Minibinder design against a gamma-glutamylcyclotransferase family protein, round by round

The target is a gamma-glutamylcyclotransferase family protein from Alcanivoracaceae, and the sequence shown may be one domain of it.

Target sequence: MAFHRVFVYGTLLAGEANHHWLRGAPCLGAWRTPACYRLFSLGAYPVLVPGGRYAVEGEMYRVDEAGLALLDRLEDYPVDYLRRQLRTPFGPAWVYYQKQPPQGGRLLPHGNWRRVRARPTVGEPQ

Starting binder, the first parent sequence: MKKTIAELYEEESYYEGKEALDLYLKLTGKSDDDVDSEAFMAFYEKQMDIFEKRFKEKYGLNQ

The two are predicted to dock like this:
Amino acid sequence: MAFHRVFVYGTLLAGEANHHWLRGAPCLGAWRTPACYRLFSLGAYPVLVPGGRYAVEGEMYRVDEAGLALLDRLEDYPVDYLRRQLRTPFGPAWVYYQKQPPQGGRLLPHGNWRRVRARPTVGEPQ
Amino acid sequence: MKKTIAELYEEESYYEGKEALDLYLKLTGKSDDDVDSEAFMAFYEKQMDIFEKRFKEKYGLNQ
Repeated sequence: MAFHRVFVYGTLLAGEANHHWLRGAPCLGAWRTPACYRLFSLGAYPVLVPGGRYAVEGEMYRVDEAGLALLDRLEDYPVDYLRRQLRTPFGPAWVYYQKQPPQGGRLLPHGNWRRVRARPTVGEPQ
Repeated sequence: MKKTIAELYEEESYYEGKEALDLYLKLTGKSDDDVDSEAFMAFYEKQMDIFEKRFKEKYGLNQ
């Protein structure tokens, strides 16, 4: 059975609104990316964009093929988000990202979604 | 506490990422605001190939 690593940095983090989509997948540990990314907030969720001077804080999870397919549905891959492999100390890992900064996004220089914690929302977070 | 391989990788790769971005901007003449994410990531992957070979040799991880 094939397994995947997925680096998450937003609503999938432990304690965040969409964490349950991981369905109890093991957490391999916390990780901070190299300082070559940008993280934007759209209020209810963040977007990672490669190519900036910032690190992004997150967590690494191990999922099976069904788990990855479930996350693809959550992220509406490949329409809303793309995914790519990152090199990590845990080995290659998937990350969901966008190619360009989102319209209306607020840059988070500290790269830590939990610090901003989404503004109060009444809708379903993404 | 002694550092794990994962902690050493995070520390050293952080620096490599910063260096890769700085070099990319110098070579292309682009500003921080004008980085093409896909072009940068292709460049970064080449830099990381070199880094990972050196990292594995440094810590005896070649098999």

Every structure and binding effect described here is computed from predicted structures; none has been measured.

Round 1. What happens to the parent sequence with A6W/K18L/S37Q/D49Y, two mutations in helix 1 and two in helix 2?

Prediction: the variant is predicted to bind far more weakly, so the parent sequence stays. In the parent, the binder's S37 H-bonds to the target's R38 and to the backbone of P50 and K99, while D49 forms a salt bridge with R87. A6 and K18 touch the target only lightly. The variant has no reliable modelled pose, so its new contacts cannot be read. One possible reason is that Q37 is too large for the place S37 fills, but the four mutations are not separated.

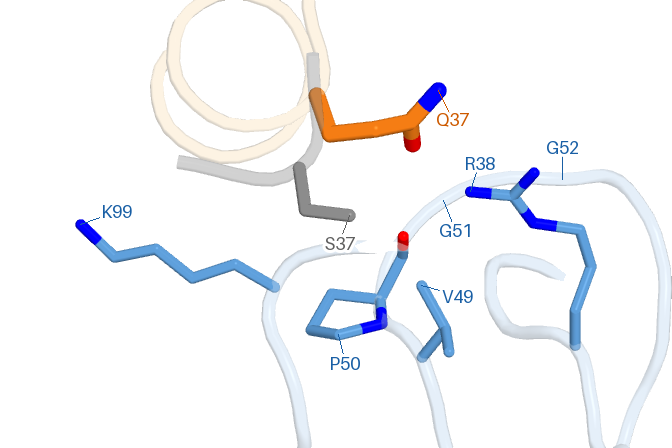
Close-up of S37Q, with the old side chain in gray, the new one in orange and the target's residues, including R38, P50 and K99, in blue. Only one of the repeated predictions is pictured each time, with dashes for its possible hydrogen bonds; the description keeps to bonds found in a majority of the models.

Round 2. How does S13I/G17A/F40K, with two mutations in helix 1 and one in helix 2, compare with the parent sequence?

Prediction: it is strongly disfavored by the calculation, and the parent sequence is kept. The binder's F40 packs against the target's C36 and G51, while S13 and G17 only graze the loop around P34. No trustworthy pose is available for the variant. K40 would bring a positive charge to a spot where an aromatic ring had been packing, which may explain part of the loss. The other two mutations could also contribute.

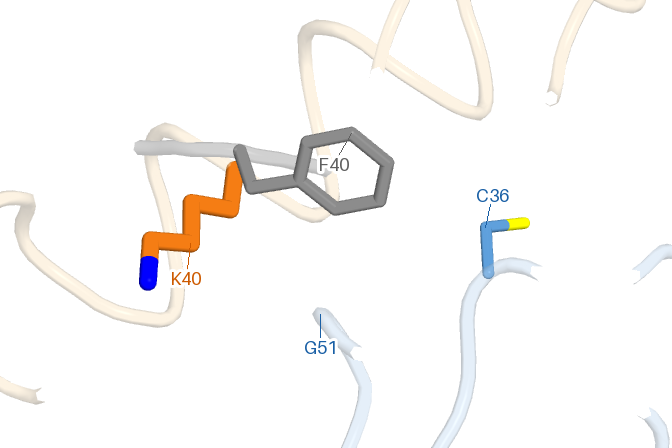
Close-up of F40K, with the variant laid onto the earlier design's pose, near the target's C36 and G51.

Round 3. What does A6L/F40L do, with one mutation in each helix?

Prediction: computed binding is about level, and the parent sequence does not change. The binder's L6 now packs on the target's P89 and F90, where A6 made only slight contact. L40 loses F40's packing on C36 and keeps only light contact with P50 and G51. A greasy contact gained at one end may offset one lost at the other, though the pair cannot show this directly.

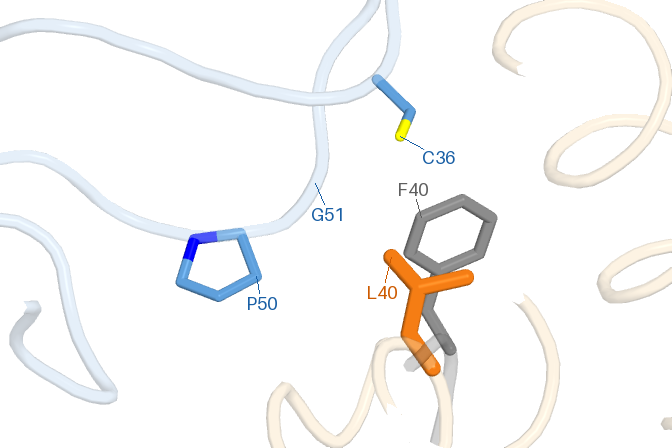
Close-up of F40L beside the target's C36, P50 and G51.

Round 4. What is the effect of E10D/Y14L/E38L/D49S, split evenly between the two helices?

Prediction: computed binding goes down by a large margin, leaving the parent sequence in place. Before the change, the binder's E10 packs on the target's W31 and H-bonds to the backbone of R32, Y14 packs on R32, P34, A35 and A55, E38 H-bonds to Y97, and D49 pairs with R87. The variant's pose is too uncertain to interpret. L38 cannot make E38's side-chain H-bond, a likely cost, but the blame cannot be divided among four mutations.

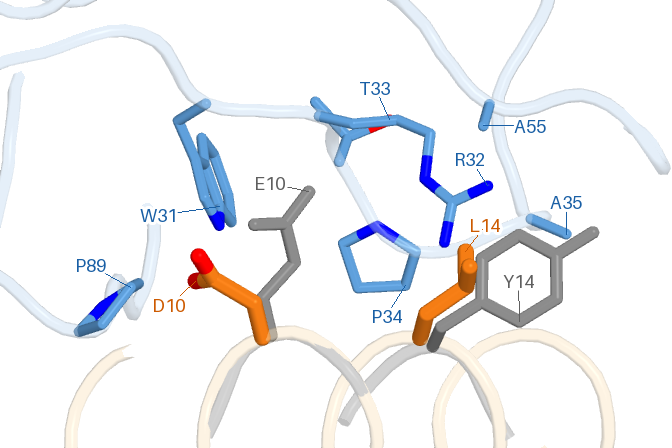
Close-up of Y14L and E10D, with the variant laid onto the earlier design's pose, near the target's W31, R32, P34, A35 and P89.

Round 5. What follows from M41L alone, in helix 2?

Prediction: the calculation finds little difference, so the parent sequence remains. The binder's M41 packs on the target's P50 and R84; L41 keeps both and adds Y97. Elsewhere, E45 loses a backbone H-bond to R87. Both side chains are hydrophobic and similar in size, which probably explains why the exchange is nearly neutral.

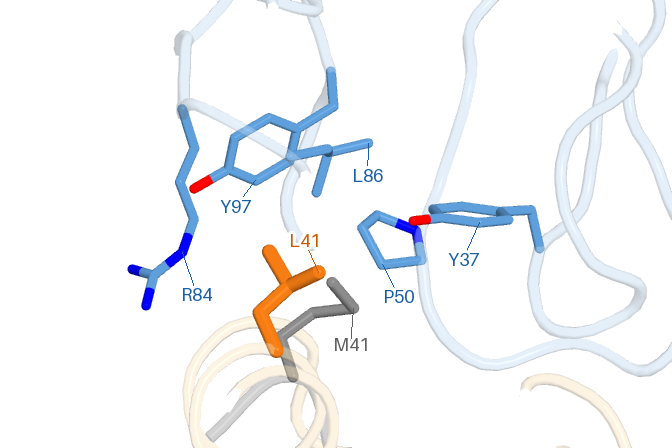
Close-up of M41L, with the target's P50, R84 and Y97 among the residues drawn.

Round 6. Where does Y9Q/L21M/Y44P/D49L leave the design, with two mutations in each helix?

Prediction: the variant is predicted to bind more weakly, and the parent sequence carries on. The binder's Y9 had packed on the target's T88 and P89, L21 on G52 and R53, and Y44 on C36, with D49 paired to R87. The new contacts cannot be assigned with confidence. Proline tends to disrupt a helix, so Y44P is a plausible contributor, though not an isolated one.

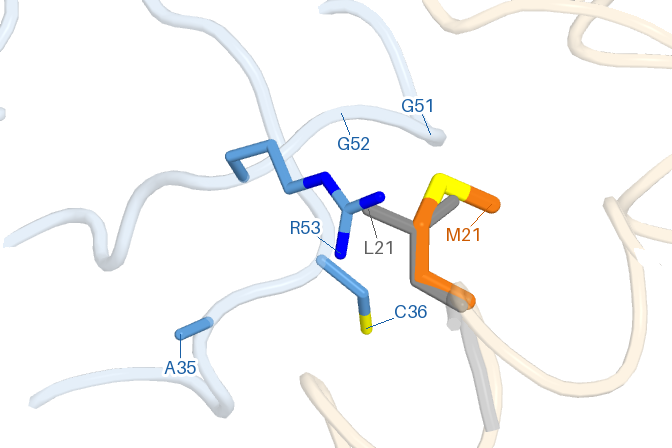
Close-up of L21M near the target's C36, G51, G52 and R53.

Round 7. How does the parent sequence respond to E10W/K18R in helix 1 and F40Y in helix 2?

Prediction: this trio is predicted to diminish binding severely, so the parent sequence holds. The binder's E10 had packed on the target's W31 and H-bonded to the backbone of R32; F40 had packed on C36 and G51. The model does not settle on a dependable pose for the variant. W10 lacks the acid group that E10 places beside R32, a possible reason for the loss, but K18R and F40Y changed at the same time.

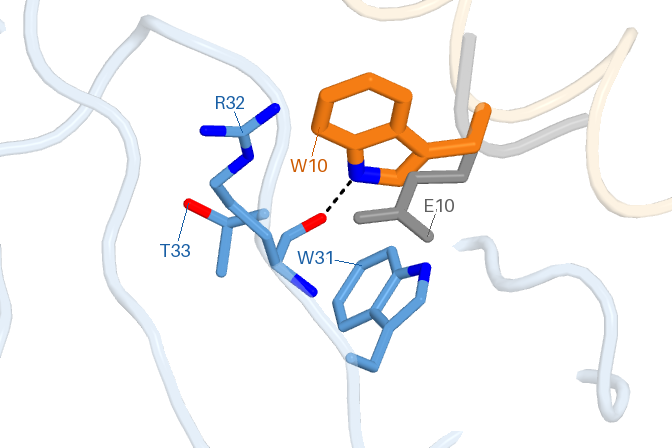
Close-up of E10W near the target's W31, R32 and T33.

Round 8. What is the result of Y24H/M41A, with one mutation in each helix?

Prediction: the pair is favored by the calculation and becomes the new parent sequence. Position 24 has no steady contact with the target before or after. The binder's A41 still packs on the target's R84 but gives up P50, while E38 gains packing on Y97 and E45 loses its backbone H-bond to R87. These contacts do not clearly account for the gain, and neither mutation can claim it alone.

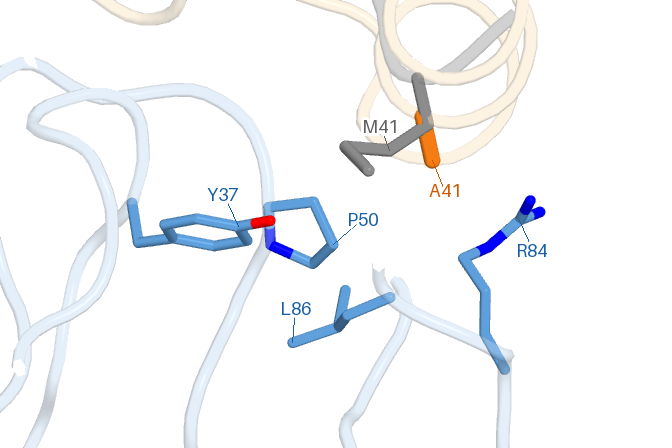
Close-up of M41A near the target's P50 and R84.

Round 9. What does K2N/L21I/D32E/A41L do to this new parent sequence, with changes in both helices and two loops?

Prediction: computed binding goes up, and all four mutations are carried forward. The binder's L41 packs on the target's P50, R84 and Y97, where A41 reached only R84. I21 exchanges contact with R53 for C36, and E32 keeps the salt bridge with R53 while its backbone H-bonds to R38. N2, like K2, has no steady contact. The larger hydrophobic side chain at 41 may help, but the gain belongs to the group.

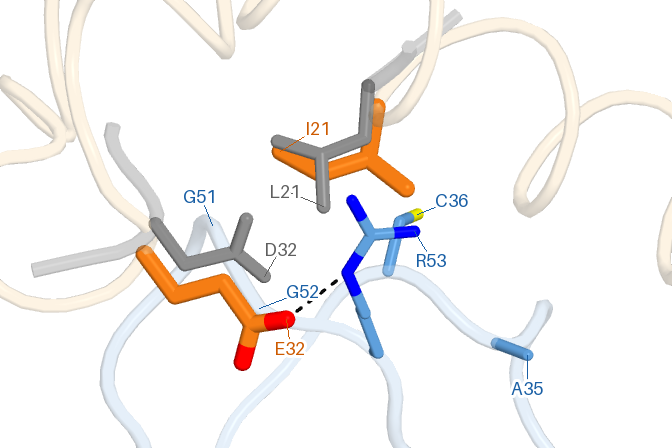
Close-up of L21I and D32E near the target's C36, G51, G52 and R53.

Round 10. Do Y14F/D22N, both in helix 1, alter the outcome?

Prediction: binding is computed as essentially unchanged, so the parent sequence is retained. The binder's F14 keeps the packing on the target's R32, P34, A35 and A55 and adds T33. N22 replaces D22's salt bridge with R53 by an H-bond. The ring at 14 and a polar group at 22 both persist, which may be why so little changes.

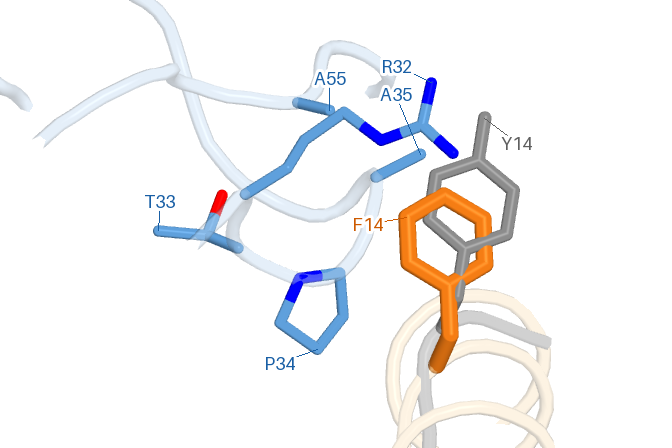
Close-up of Y14F near the target's R32, T33, P34, A35 and A55.

Round 11. What becomes of the parent sequence with the single mutation E52P, late in helix 2?

Prediction: the variant is predicted to bind more weakly and is not carried forward. The binder's E52 packs on the target's R87 and forms a salt bridge with it; P52 has no steady contact. Contacts from Y9, E10 and Y14 also thin out. Because this mutation stands alone, the loss can be assigned to it, and the missing negative charge beside R87 is a likely reason.

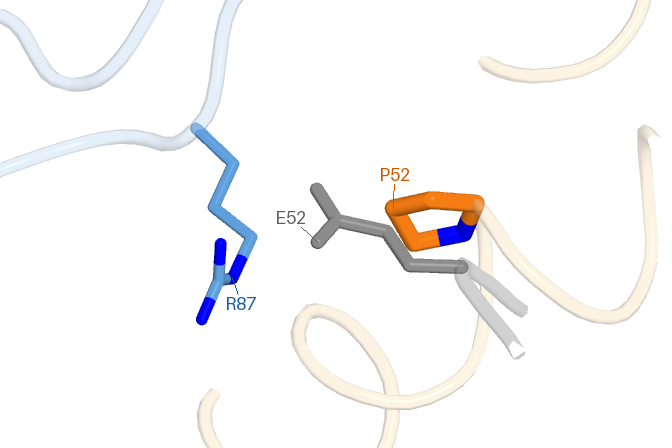
Close-up of E52P near the target's R87.

Round 12. What does E10D do by itself in helix 1?

Prediction: this mutation is predicted to boost binding, and D10 enters the parent sequence. The binder's E10 packed on the target's W31 and H-bonded to the backbone of R32. D10 instead H-bonds to W31 and packs on P89. The acid is kept on a shorter side chain, but the exchange of contacts does not plainly explain why the result improves.

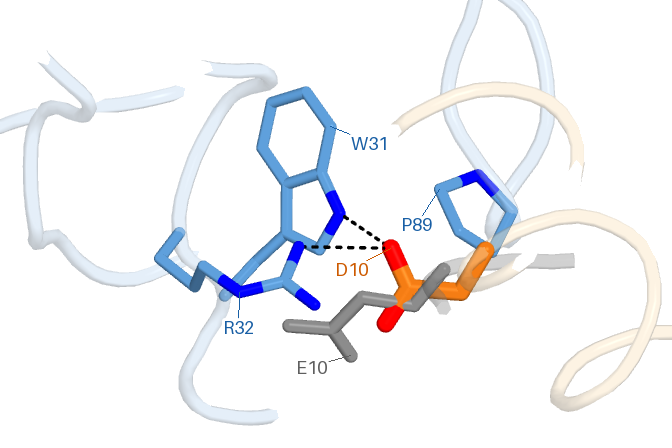
Close-up of E10D near the target's W31, R32 and P89.

Round 13. What does G17D, another single mutation in helix 1, do?

Prediction: it is heavily disfavored by the calculation, and G17 stays in the parent sequence. The binder's G17 just brushes the target's P34 and C36. The variant yields no pose worth reading in detail. Aspartate is larger and charged, so it probably suits this close, mostly nonpolar spot poorly.

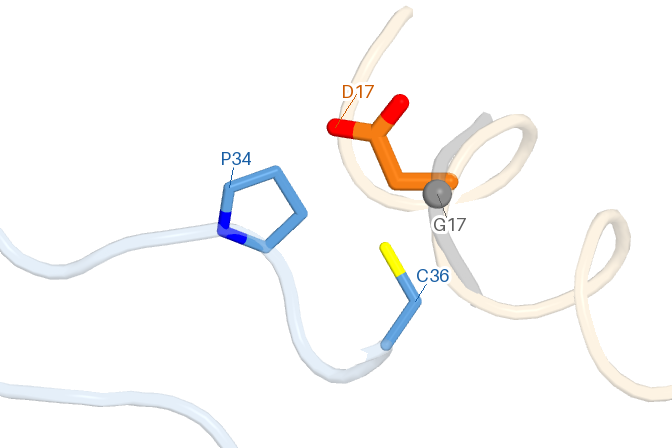
Close-up of G17D near the target's P34 and C36.

Round 14. How does A42D/D49V, with both mutations in helix 2, score against the parent sequence?

Prediction: the double variant is predicted to bind more tightly and becomes the parent sequence. The binder's D42 forms a new salt bridge with the target's R84, where A42 had no steady contact. V49 gives up D49's salt bridge with R87 and only grazes that residue, while E45 gains packing on it. The new charge pair at R84 is a reasonable source of the gain, though the two mutations were not tested apart.

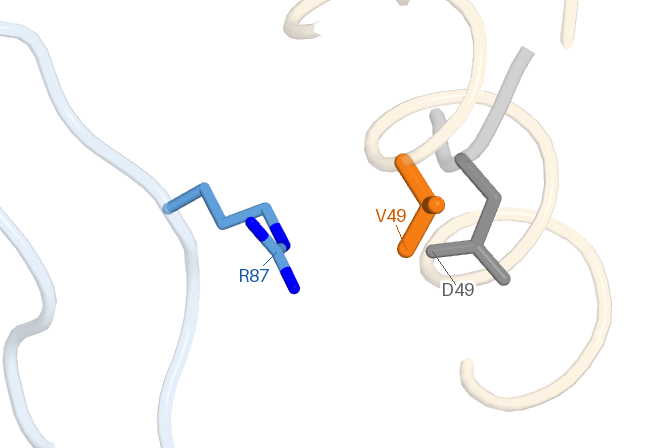
Close-up of D49V near the target's R87.

Round 15. What comes of I21L in helix 1 together with D42Q in helix 2?

Prediction: computed binding falls a long way, so I21 and D42 both stay. The binder's L21 still packs on the target's G51 and now meets G52 and R53, but leaves C36. Q42 has no charge and barely meets R84, so D42's salt bridge is gone. That loss is a likely factor, yet the contacts alone do not explain so large a drop.

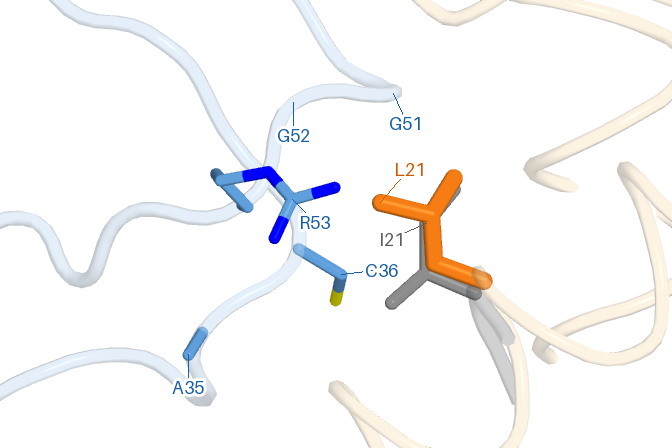
Close-up of I21L near the target's C36, G51, G52 and R53.

Round 16. What is the effect of D10E/E11D in helix 1 with Y44F in helix 2?

Prediction: the trio is favored by the calculation and becomes the parent sequence. The binder's E10 again packs on the target's W31, now also on R32, and H-bonds to the backbone of R32. D11 comes only lightly against R32. F44 keeps Y44's packing on C36 and adds P34, as might be expected of a less polar ring. The three mutations share the credit.

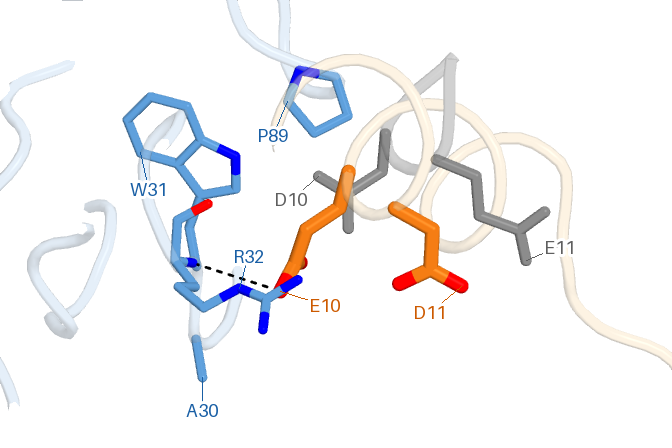
Close-up of D10E and E11D near the target's W31, R32 and P89.

Round 17. How much does F44S, on its own, change?

Prediction: almost nothing changes in computed binding, and F44 stays in the parent sequence. The binder's F44 packs on the target's P34 and C36, while S44 has no steady contact. Losing both contacts at so little cost suggests that this side chain contributes little to the prediction.

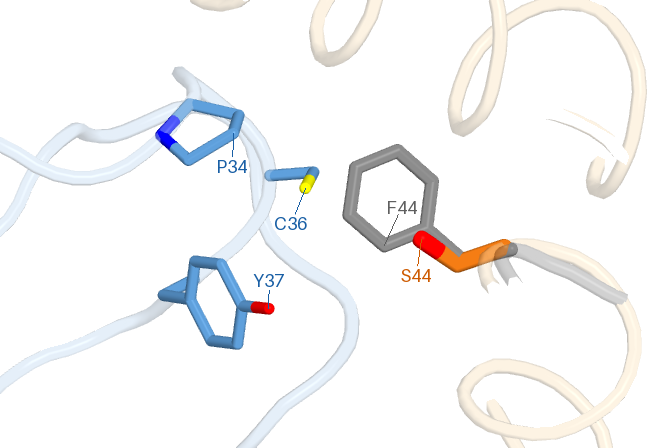
Close-up of F44S near the target's P34 and C36.

Round 18. What does E32D/L41I do, with one mutation in a loop and one in helix 2?

Prediction: the two designs come out roughly equal, so the parent sequence is unchanged. The binder's D32 keeps E32's salt bridge with the target's R53. I41 still packs on P50 and R84, trading Y97 for Y37 and L86. Elsewhere, E45 loses its salt bridge with R87 but H-bonds to that residue's backbone. Charge at 32 and hydrophobicity at 41 are both preserved, which fits the small effect.

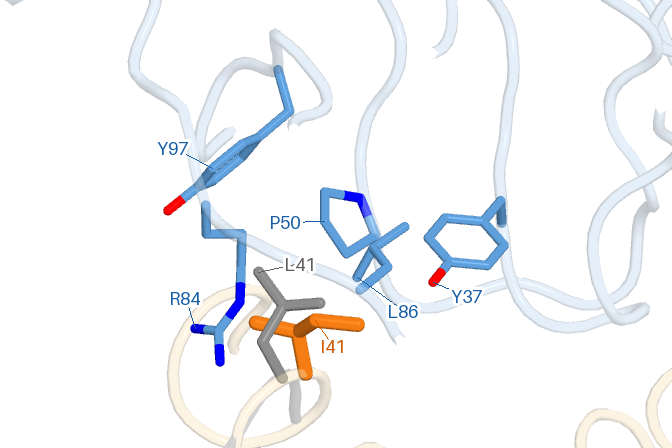
Close-up of L41I, with the target's Y37, P50, R84, L86 and Y97 drawn.

The best design overall is the parent sequence set in round 16, which is predicted to bind far more tightly than the starting binder.

Final binder sequence: MNKTIAELYEDESYYEGKEAIDLHLKLTGKSEDDVDSEAFLDFFEKQMVIFEKRFKEKYGLNQ

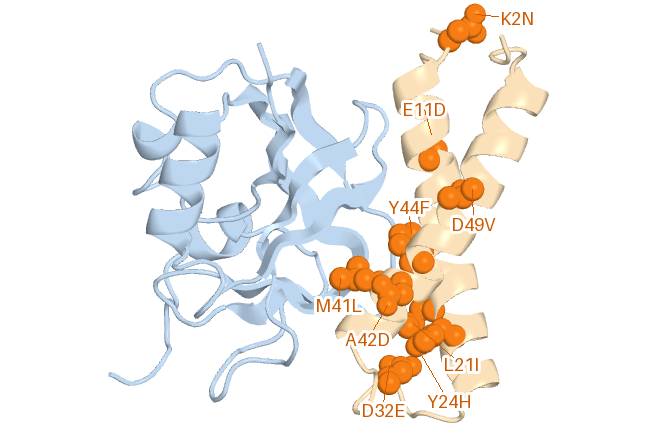
The whole final complex, with the target in pale blue, the binder in pale orange and the side chains that differ from the start as orange spheres.

What this target wants, according to the predictions, is acids facing its arginines and hydrophobic side chains between them. On the binder, E45 and E52 pair with the target's R87, D42 with R84, and D22 and E32 with R53. The evidence is clearest at 52, where proline alone weakens computed binding. At 42 the case for an acid is good but comes from paired mutations. At 49 the acid seems dispensable, since valine was carried forward alongside D42.

The hydrophobic part centers on the target's C36, P50 and G51, met by the binder's I21, F40 and L41. Position 41 accepts several hydrophobic side chains. At 40, leucine was tolerated in company, while lysine and tyrosine appeared only in groups that fared far worse. In helix 1, Y14 offers a ring to R32 and A55, and phenylalanine seems to serve as well. Position 10 favors an acid near W31 and R32, with no settled choice between aspartate and glutamate. F44 looks replaceable.

The predictions favor keeping G17, where aspartate alone is very costly, and avoiding proline within helix 2. They also favor keeping S37 and E38, which H-bond to the target's P50 and K99 backbone and to Y97, although their replacements were tried only in groups.